A minibinder against an actinomycete NAD-binding protein

The binder covers a mostly helical surface where hydrophobic side chains lie among polar and charged ones, with a short loop alongside. The surface belongs to an NAD-binding protein from Actinomycetes, and the sequence used may be just one domain of it.

Target sequence: MGQALATVQPVLEAFSKKVSHMGAAGSGQTGKLINNALLMMNQKNVQDILALASKLDLDLGALTDLLLSGTGRSFALEALTGAVTTTNADHLNVLQIIDMDLFAEAMTSLGQDIAAIDDYARAGASGLPFAAHLIARVPHP

Starting binder, 67 residues: SRVGIILQFILQALVSAEELDSEVRREVLEIFKEDLKEFMEKEDFDPEDRELAEEVIEMIEEELEEV

Computed backbone of the complex, before any changes:
Amino acid sequence: MGQALATVQPVLEAFSKKVSHMGAAGSGQTGKLINNALLMMNQKNVQDILALASKLDLDLGALTDLLLSGTGRSFALEALTGAVTTTNADHLNVLQIIDMDLFAEAMTSLGQDIAAIDDYARAGASGLPFAAHLIARVPHP
Amino acid sequence: SRVGIILQFILQALVSAEELDSEVRREVLEIFKEDLKEFMEKEDFDPEDRELAEEVIEMIEEELEEV
């Protein structure tokens, strides 16, 4: 166990307990892997819709505000508009691919055929830089 | 809460960064430290979330200073 991991782990454990206390109960390691795969699939959905909106020359700032207020709202959309930047998007892509490698390894060890999920989710991760640049293109008046 | 969602997203990414080569990991740590500081300026964090975020920033800074 490296020095860096030992330093960060107590803080991550405290945050994880706080999040569990506030909402979710009973999720296991497999549940977290499935959650992350779903997040990345939802990223793909958001990216495809934003790409369509861009081709229609819609105001993406106004559109994302509208979507966040309605039934099309999702964590993926919130993260894409609030946490993903043109500076961090390439790194987030790499980190999400690491998560998908763990997902694929776990599901393969359980004998599951997840190729379609894997392909779709990885496209959601690799599309983050594109989506970040789309949102950043909103002109300043 | 939206703040809790953003914090969870960033912290999960930082855990995955342990798999990276040390030079790339240093770059990622610096970028996410700056992102977290900006989120704390722009978002309305409750005191517990702000304190946790500040602890994460301090630990990142310690990581960046160690050999």
């Amino acid at each position: 166990m490296g020095q860096a991991l030992a330093t960060v782990q107590p803080v991550l454990e405290a945050f994880s307990k706080k999040v569990s206390h506030m909402g979710a109960a009973g999720s296991g390691q497999t549940g977290k892997l499935i959650n992350n795969a779903l997040l990345m699939m939802n990223q793909k959905n958001v990216q495809d819709i934003l790409a369509l909106a861009s081709k229609l020359d819609l105001d993406l700032g106004a559109l994302t505000d509208l979507l966040l207020s309605g039934t099309g709202r999702s964590f993926a959309l919130e993260a894409l508009t609030g946490a993903v930047t043109t500076t961090n998007a390439d790194h987030l892509n790499v980190l999400q691919i690491i998560d998908m490698d763990l997902f694929a390894e776990a599901m393969t060890s359980l004998g599951q055929d997840i190729a379609a999920i894997d392909d779709y989710a990885r496209a959601g991760a690799s599309g983050l830089p594109f989506a970040a640049h789309l949102i950043a293109r909103v002109p300043h008046p | 809460s939206r703040v809790g969602i953003i914090l969870q997203f960033i912290l999960q990414a930082l855990v995955s960064a342990e798999e990276l080569d040390s030079e790339v990991r240093r770059e990622v740590l610096e970028i996410f430290k700056e992102d977290l500081k900006e989120f704390m300026e722009k978002e309305d964090f409750d005191p517990e979330d702000r304190e946790l975020a500040e602890e994460v920033i301090e630990m990142i800074e310690e990581e960046l200073e160690e050999v």

None of these binders has been made or assayed, and all structures and binding effects are computed. Each step mutates the reference, the best design so far, which at first is the starting binder.

1. Q8I+E23A removes polar groups from the binder's first and second helices. Neither old residue has assignable contacts, because the starting binder cannot be placed reliably on the target. The binder bearing both mutations is predicted to underperform the reference. Its placement is also uncertain, so contacts offer no explanation, and the pair is dropped.

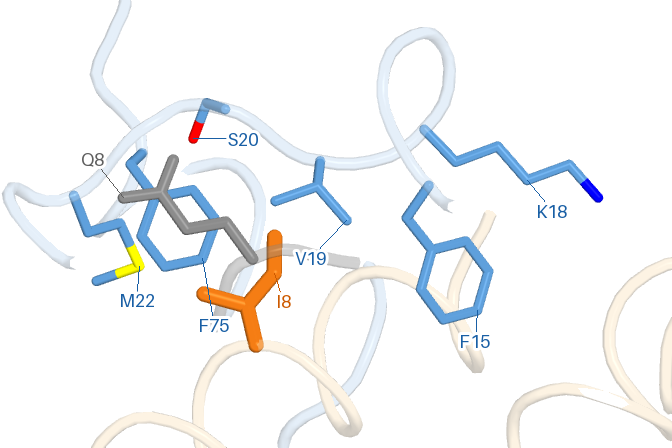
Q8I near target Phe15, Lys18 and Phe75, with the old side chain gray, the new one orange and target residues blue. These views use one predicted model apiece and draw its polar contacts as dashes; some don't hold up in repeat predictions, and the text doesn't count them.

2. R2M+I5T removes a charge and adds a hydroxyl early in the first helix, where the binder's Arg2 and Ile5 have no known partners. Engineered into the reference, the pair leaves predicted binding about the same. There is still no dependable binding mode to interpret, and the reference stays.

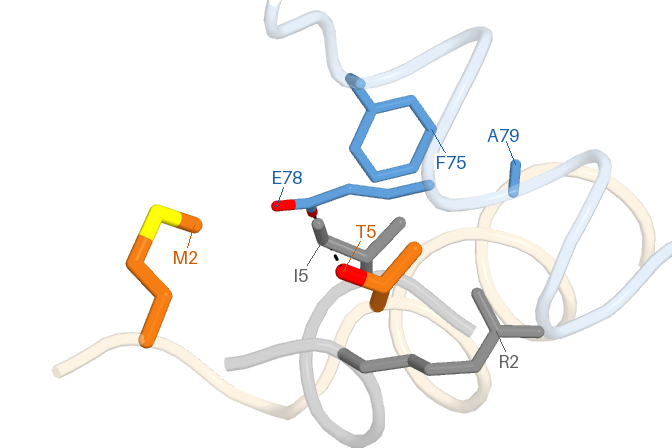
I5T and R2M with target Phe75, Glu78 and Ala79, the old binder laid onto the new pose.

3. Q12N+S16F+E63L shortens an amide and adds two hydrophobic side chains, again at positions without established contacts. Set against the reference, the computed result is worse. The complex remains unresolved and no single mutation can be blamed; none is kept.

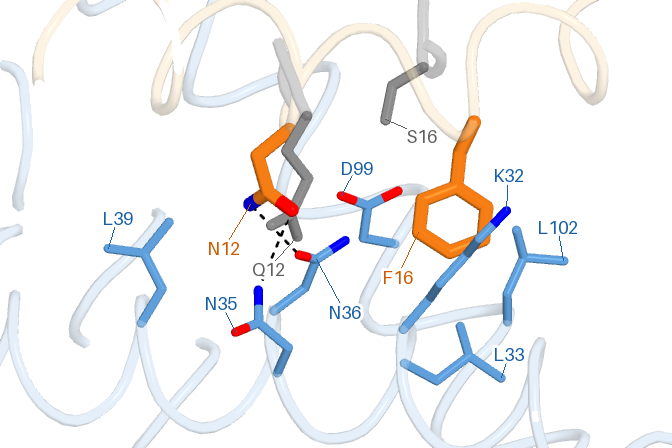
S16F and Q12N with target residues including Asn36, Asp99 and Leu102.

4. S16T+E19R+V28T alters two first-helix residues and one in the second helix of the still unplaced binder. For this variant, predicted binding improves, and it becomes the reference. A defined complex now appears. The binder's Thr16 rests against target Leu95, Ile98 and Asp99 and hydrogen-bonds to Asp99, while its Arg19 lies on target Leu102 and its Thr28 on target His91. Threonine offers both a methyl and a hydroxyl, which plausibly suits this mixed patch, but the three mutations share the credit.

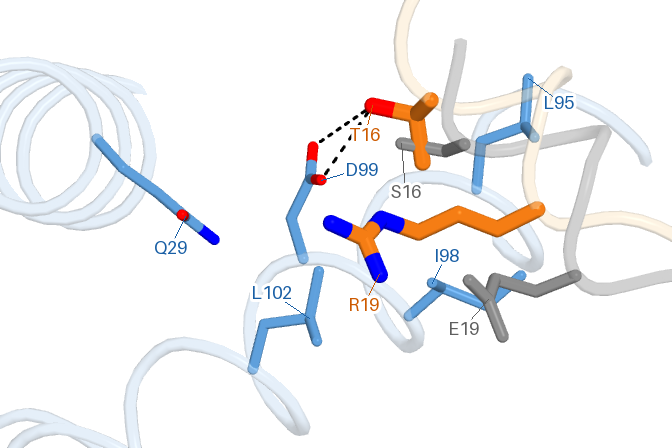
S16T and E19R with target Leu95, Ile98, Asp99 and Leu102.

5. I5T is now made alone, with the binder's Ile5 lying against target Phe75 and Glu78. Per the model, it probably boosts affinity, and it is carried forward. Thr5 keeps both contacts, adds target Ala79 and hydrogen-bonds to Glu78. The likely gain is a polar partner for the carboxylate with little sacrifice of packing. The same mutation gave no evident benefit in step 2, where it accompanied R2M in a binder without a settled position.

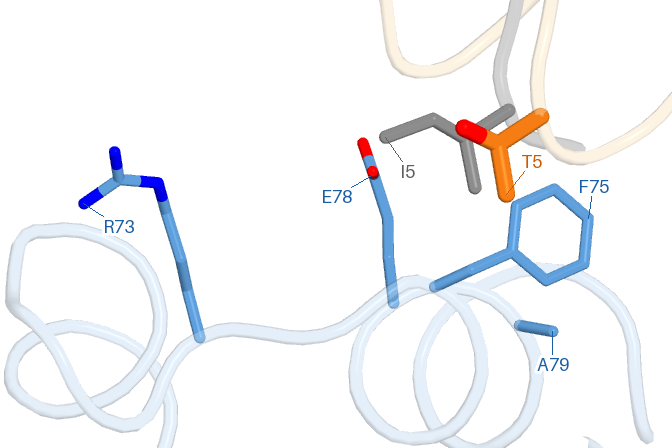
I5T with target Arg73, Phe75, Glu78 and Ala79.

6. T5Y+I31L replaces the binder's Thr5, which contacts target Phe75, Glu78 and Ala79, and its Ile31, which meets target Asn88 and His91. The binder bearing this pair is predicted to fall far below the reference, and is discarded. It no longer docks convincingly. Tyrosine may be too large for threonine's niche, although a contribution from Leu31 cannot be excluded.

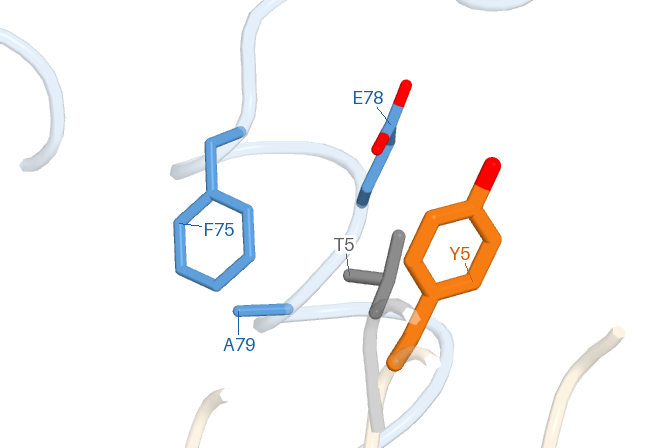
T5Y with target Phe75, Glu78 and Ala79.

7. I31T puts a polar side chain where the binder's Ile31 touches target Asn88 and His91. Engineered into the reference, it roughly preserves predicted binding and is not adopted. Thr31 keeps both neighbors and adds target Thr87. Elsewhere, binder Phe9 reaches target Leu39 and binder Asp35 hydrogen-bonds to target Thr85, while binder Glu48 leaves target Met1. This polar edge apparently does not require isoleucine's bulk.

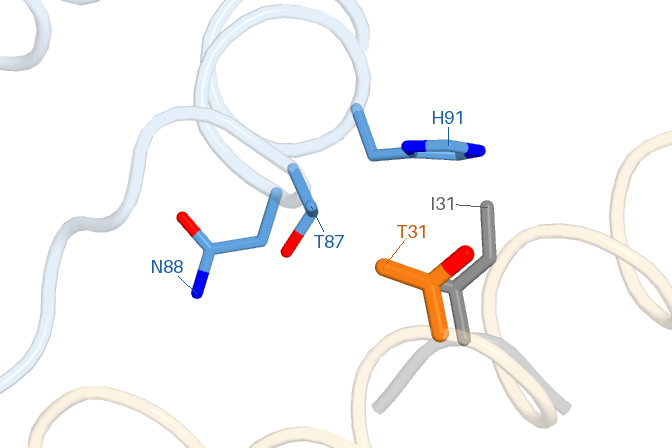
I31T with target Thr87, Asn88 and His91.

8. R2F+A17E changes two marginal binder residues: Arg2 grazes target Glu78, Thr81 and Gly82, and Ala17 grazes target Leu95. Relative to the reference, the computed outcome is far worse, and both are rejected. The defined binding mode disappears. A rigid ring may fit poorly at position 2, or a carboxylate may be unwelcome beside the target's leucine; the step cannot separate the two.

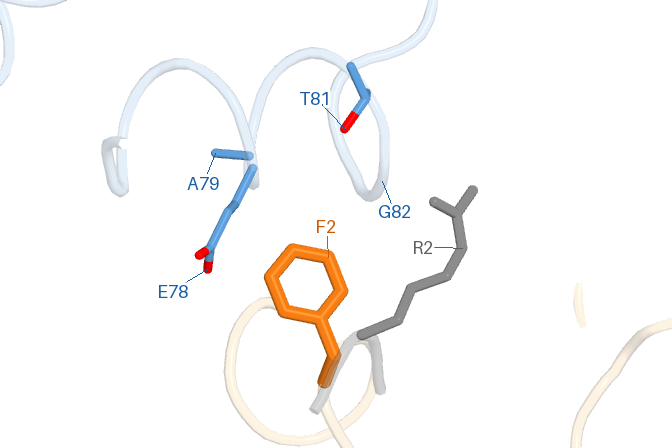
R2F with target Glu78, Ala79, Thr81 and Gly82.

9. E18H replaces a binder glutamate that only brushes target Phe15 and Lys18. For this variant, predicted binding deteriorates, so the reference stands. His18 finds no lasting partner, and binder Glu48 and Leu52 lose touch with target Met1 and Ala4, respectively. The glutamate may have supplied a loose electrostatic attraction to the target's lysine.

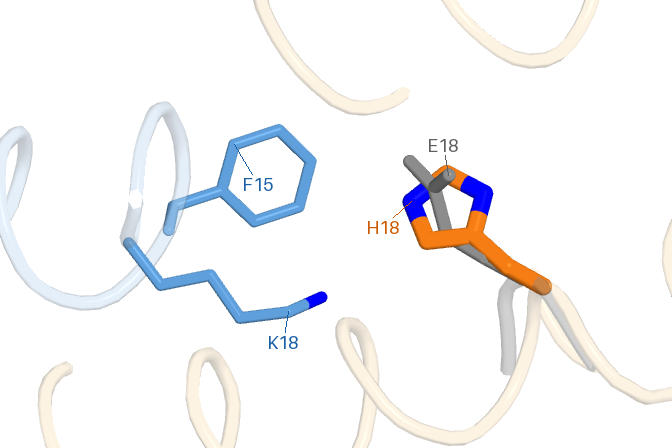
E18H with target Phe15 and Lys18.

10. S1L+F9L+M59A changes three binder residues. Ser1 skims target Glu78; Phe9 sits among target Phe75, Ala79, Ala83, Val84 and Leu92; and Met59 covers target Leu12 and Phe15. Per the model, the combination probably lowers affinity, and it is set aside. Leu1 stays marginal, Leu9 retains only target Leu92, and Ala59 meets target Val8 instead. The binder shifts, losing further contacts with target Gly82, Phe15 and Met1. Shrinking two well-packed hydrophobic residues is the likely cost, though neither is tested alone.

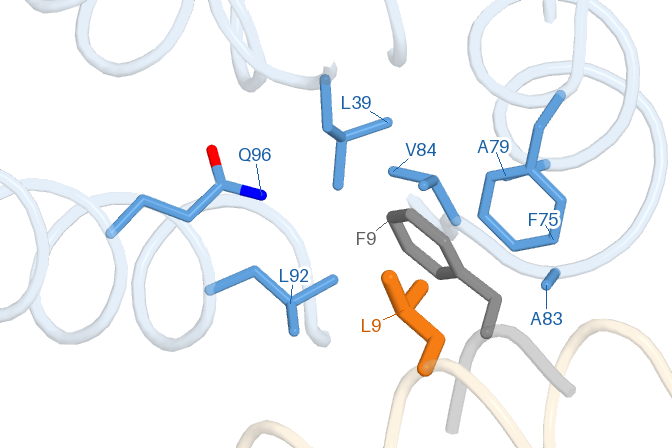
F9L with target residues including Phe75, Ala79, Ala83, Val84 and Leu92.

11. R2M+Q12N revisits the binder's Arg2, at the fringe of target Glu78, Thr81 and Gly82, and its Gln12, in faint contact with target Val11. The binder bearing both is predicted to outperform the reference and replaces it. Met2 settles against target Glu78 and Gly82, and Asn12 hydrogen-bonds to target Asn36. Binder Phe9 and Val15 gain target Leu39 and Lys32, respectively, while contacts from binder Phe32 and Glu48 lapse. A flexible nonpolar chain and a shorter amide may simply fit better. Both appeared in unproductive early combinations, so their value probably depends on the rest of the binder.

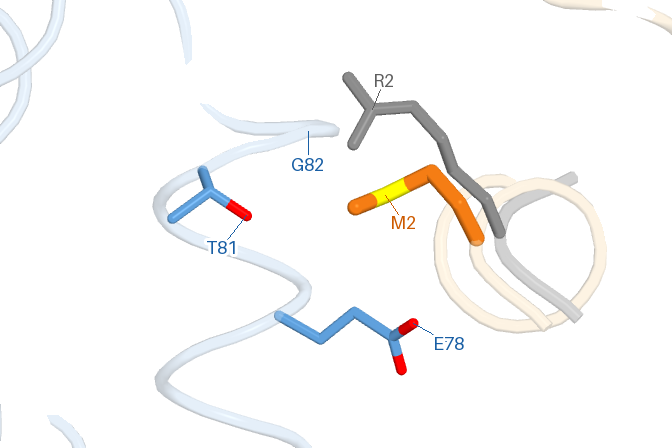
R2M with target Glu78, Thr81 and Gly82.

12. I6V+I31T trims two binder isoleucines: Ile6, against target Gly82 and Ala83, and Ile31, against target Asn88 and His91. Engineered into the reference, the pair tightens predicted binding and is retained. Both positions keep their partners, and binder Thr31 and Thr28 now hydrogen-bond to target His91. Binder Asp35 bonds to target Thr85 and binder Phe32 regains target Asn88, although binder Phe39 leaves target Ala83. The added hydrogen bonds may explain the gain, but I31T alone was neutral in step 7, so Val6 or the mutations of step 11 may be needed too.

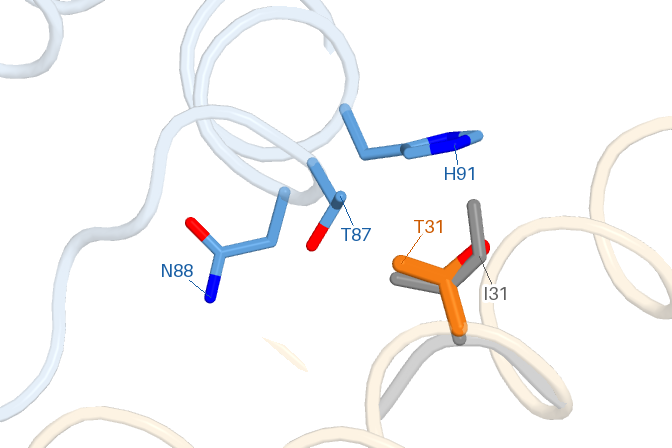
I31T with target Thr87, Asn88 and His91.

13. E38R+E55D reverses one charge and shortens another side chain; neither binder glutamate has a persistent target contact. Compared with the reference, the computed result is worse, and the pair is dropped. Arg38 remains unengaged and Asp55 touches target Thr7, but binder Asp35 loses its bond to target Thr85 and binder Leu52 leaves target Leu5. The effect seems indirect, perhaps reflecting aspartate's weaker preference for helices.

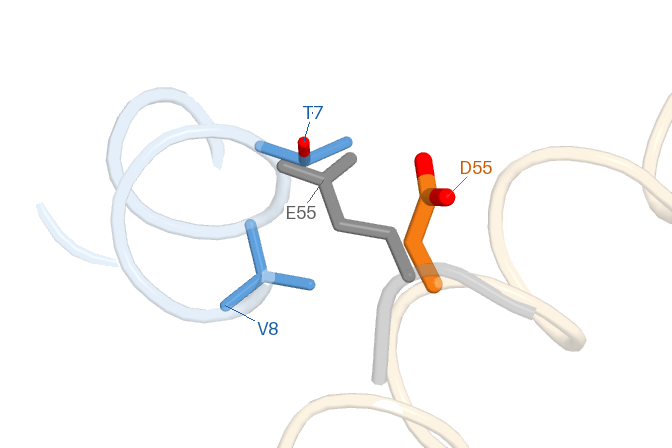
E55D with target Thr7 and Val8.

14. Q8I, alone this time, replaces the binder glutamine lying against target Thr7 and Phe75. For this variant, predicted binding deteriorates sharply, and Gln8 stays. Ile8 keeps only Phe75, and the bond from binder Asp35 to target Thr85 is lost. A shorter, branched side chain may lack the reach to span both neighbors, though these modest changes do not fully explain so large a drop.

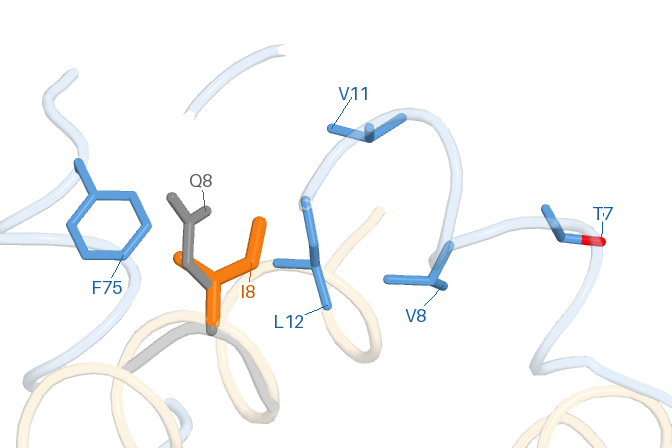
Q8I with target Thr7, Val8, Val11, Leu12 and Phe75.

15. L7A+E55D shortens the binder's Leu7, which just grazes target Val8, and its Glu55, which has no regular partner. Per the model, the pair probably lowers affinity greatly, and it is rejected. Neither new residue holds a target contact, and binder Val6 and Leu52 lose target Gly82 and Leu5, respectively. Leu7 may brace the binder's own helices, but E55D, also present in step 13, could share the blame.

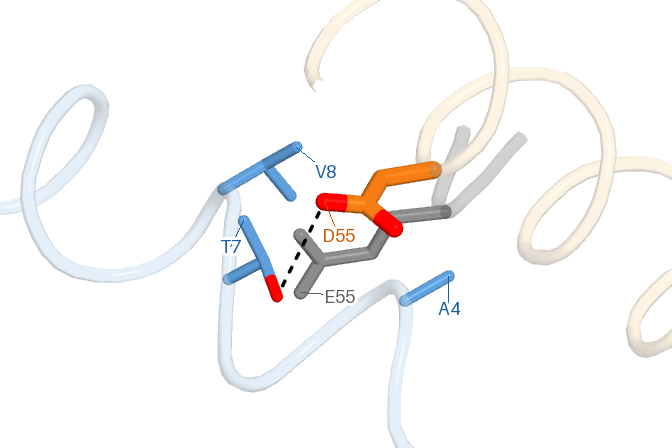
E55D with target Ala4, Thr7 and Val8.

16. Q8I+E38R+M59K replaces the binder's Gln8, against target Thr7 and Phe75, its unengaged Glu38, and its Met59, against target Leu12 and Phe15. The binder bearing all three is predicted to underperform the reference and is not kept. Ile8 again holds only Phe75, Arg38 brushes target Thr87, and Lys59 makes no stable contact. The binder shifts, regaining target Ala83 through Phe39 but losing the links to target Thr85 and Leu5. Lysine probably suits that hydrophobic patch poorly, yet Q8I alone could account for the decline.

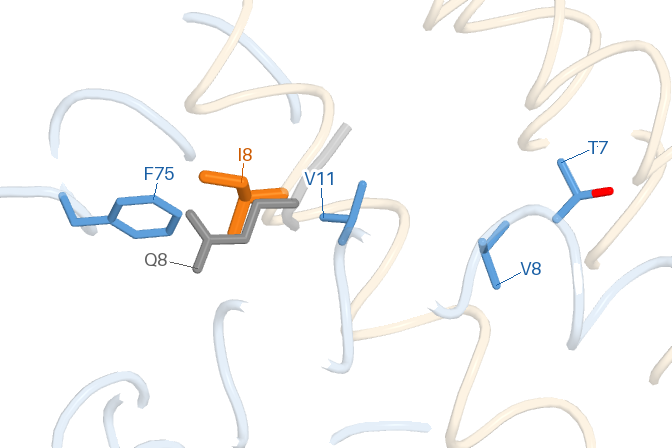
Q8I with target Thr7, Val8, Val11 and Phe75.

The best design overall comes from step 12 and carries R2M+I5T+I6V+Q12N+S16T+E19R+V28T+I31T. It is predicted to bind far better than the starting binder, with a confidently modelled interface.

Final sequence: SMVGTVLQFILNALVTAERLDSEVRRETLETFKEDLKEFMEKEDFDPEDRELAEEVIEMIEEELEEV

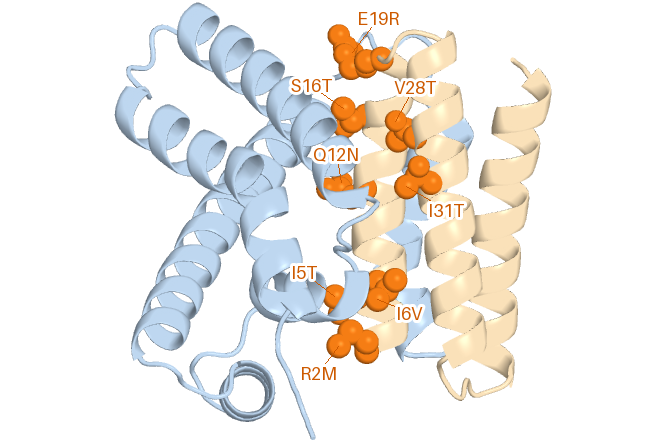
The whole final complex, with the target pale blue, the binder pale orange and side chains that differ from the start as orange spheres.

For this target, the predictions favor a hydrophobic center bordered by short hydrogen-bonding side chains. The binder's aromatic Phe9 fills the site formed by target Leu39, Phe75, Ala79, Ala83, Val84 and Leu92. Binder Leu11, Leu14, Val15 and Met59 cover the patch around target Leu12 and Phe15, while binder Phe32 and Leu52 add nonpolar contact near target Leu92 and Ala4, respectively. Binder Met2 and Val6 lie against target Gly82.

At the border, the models favor threonine at binder position 5 for target Glu78, at 16 for target Asp99, and at 28 and 31 for target His91. Binder Asn12 pairs with target Asn36, and binder Asp35 with target Thr85, Thr87 and Asn88. Of these, only Thr5 shows a predicted gain in isolation.

The predictions argue against replacing binder Gln8 with isoleucine or Glu18 with histidine. Less certainly, since the mutations came in groups, they disfavor aromatic rings at binder positions 2 and 5, a charge at 17 or 59, and shorter side chains at 7, 9, 55 and 59.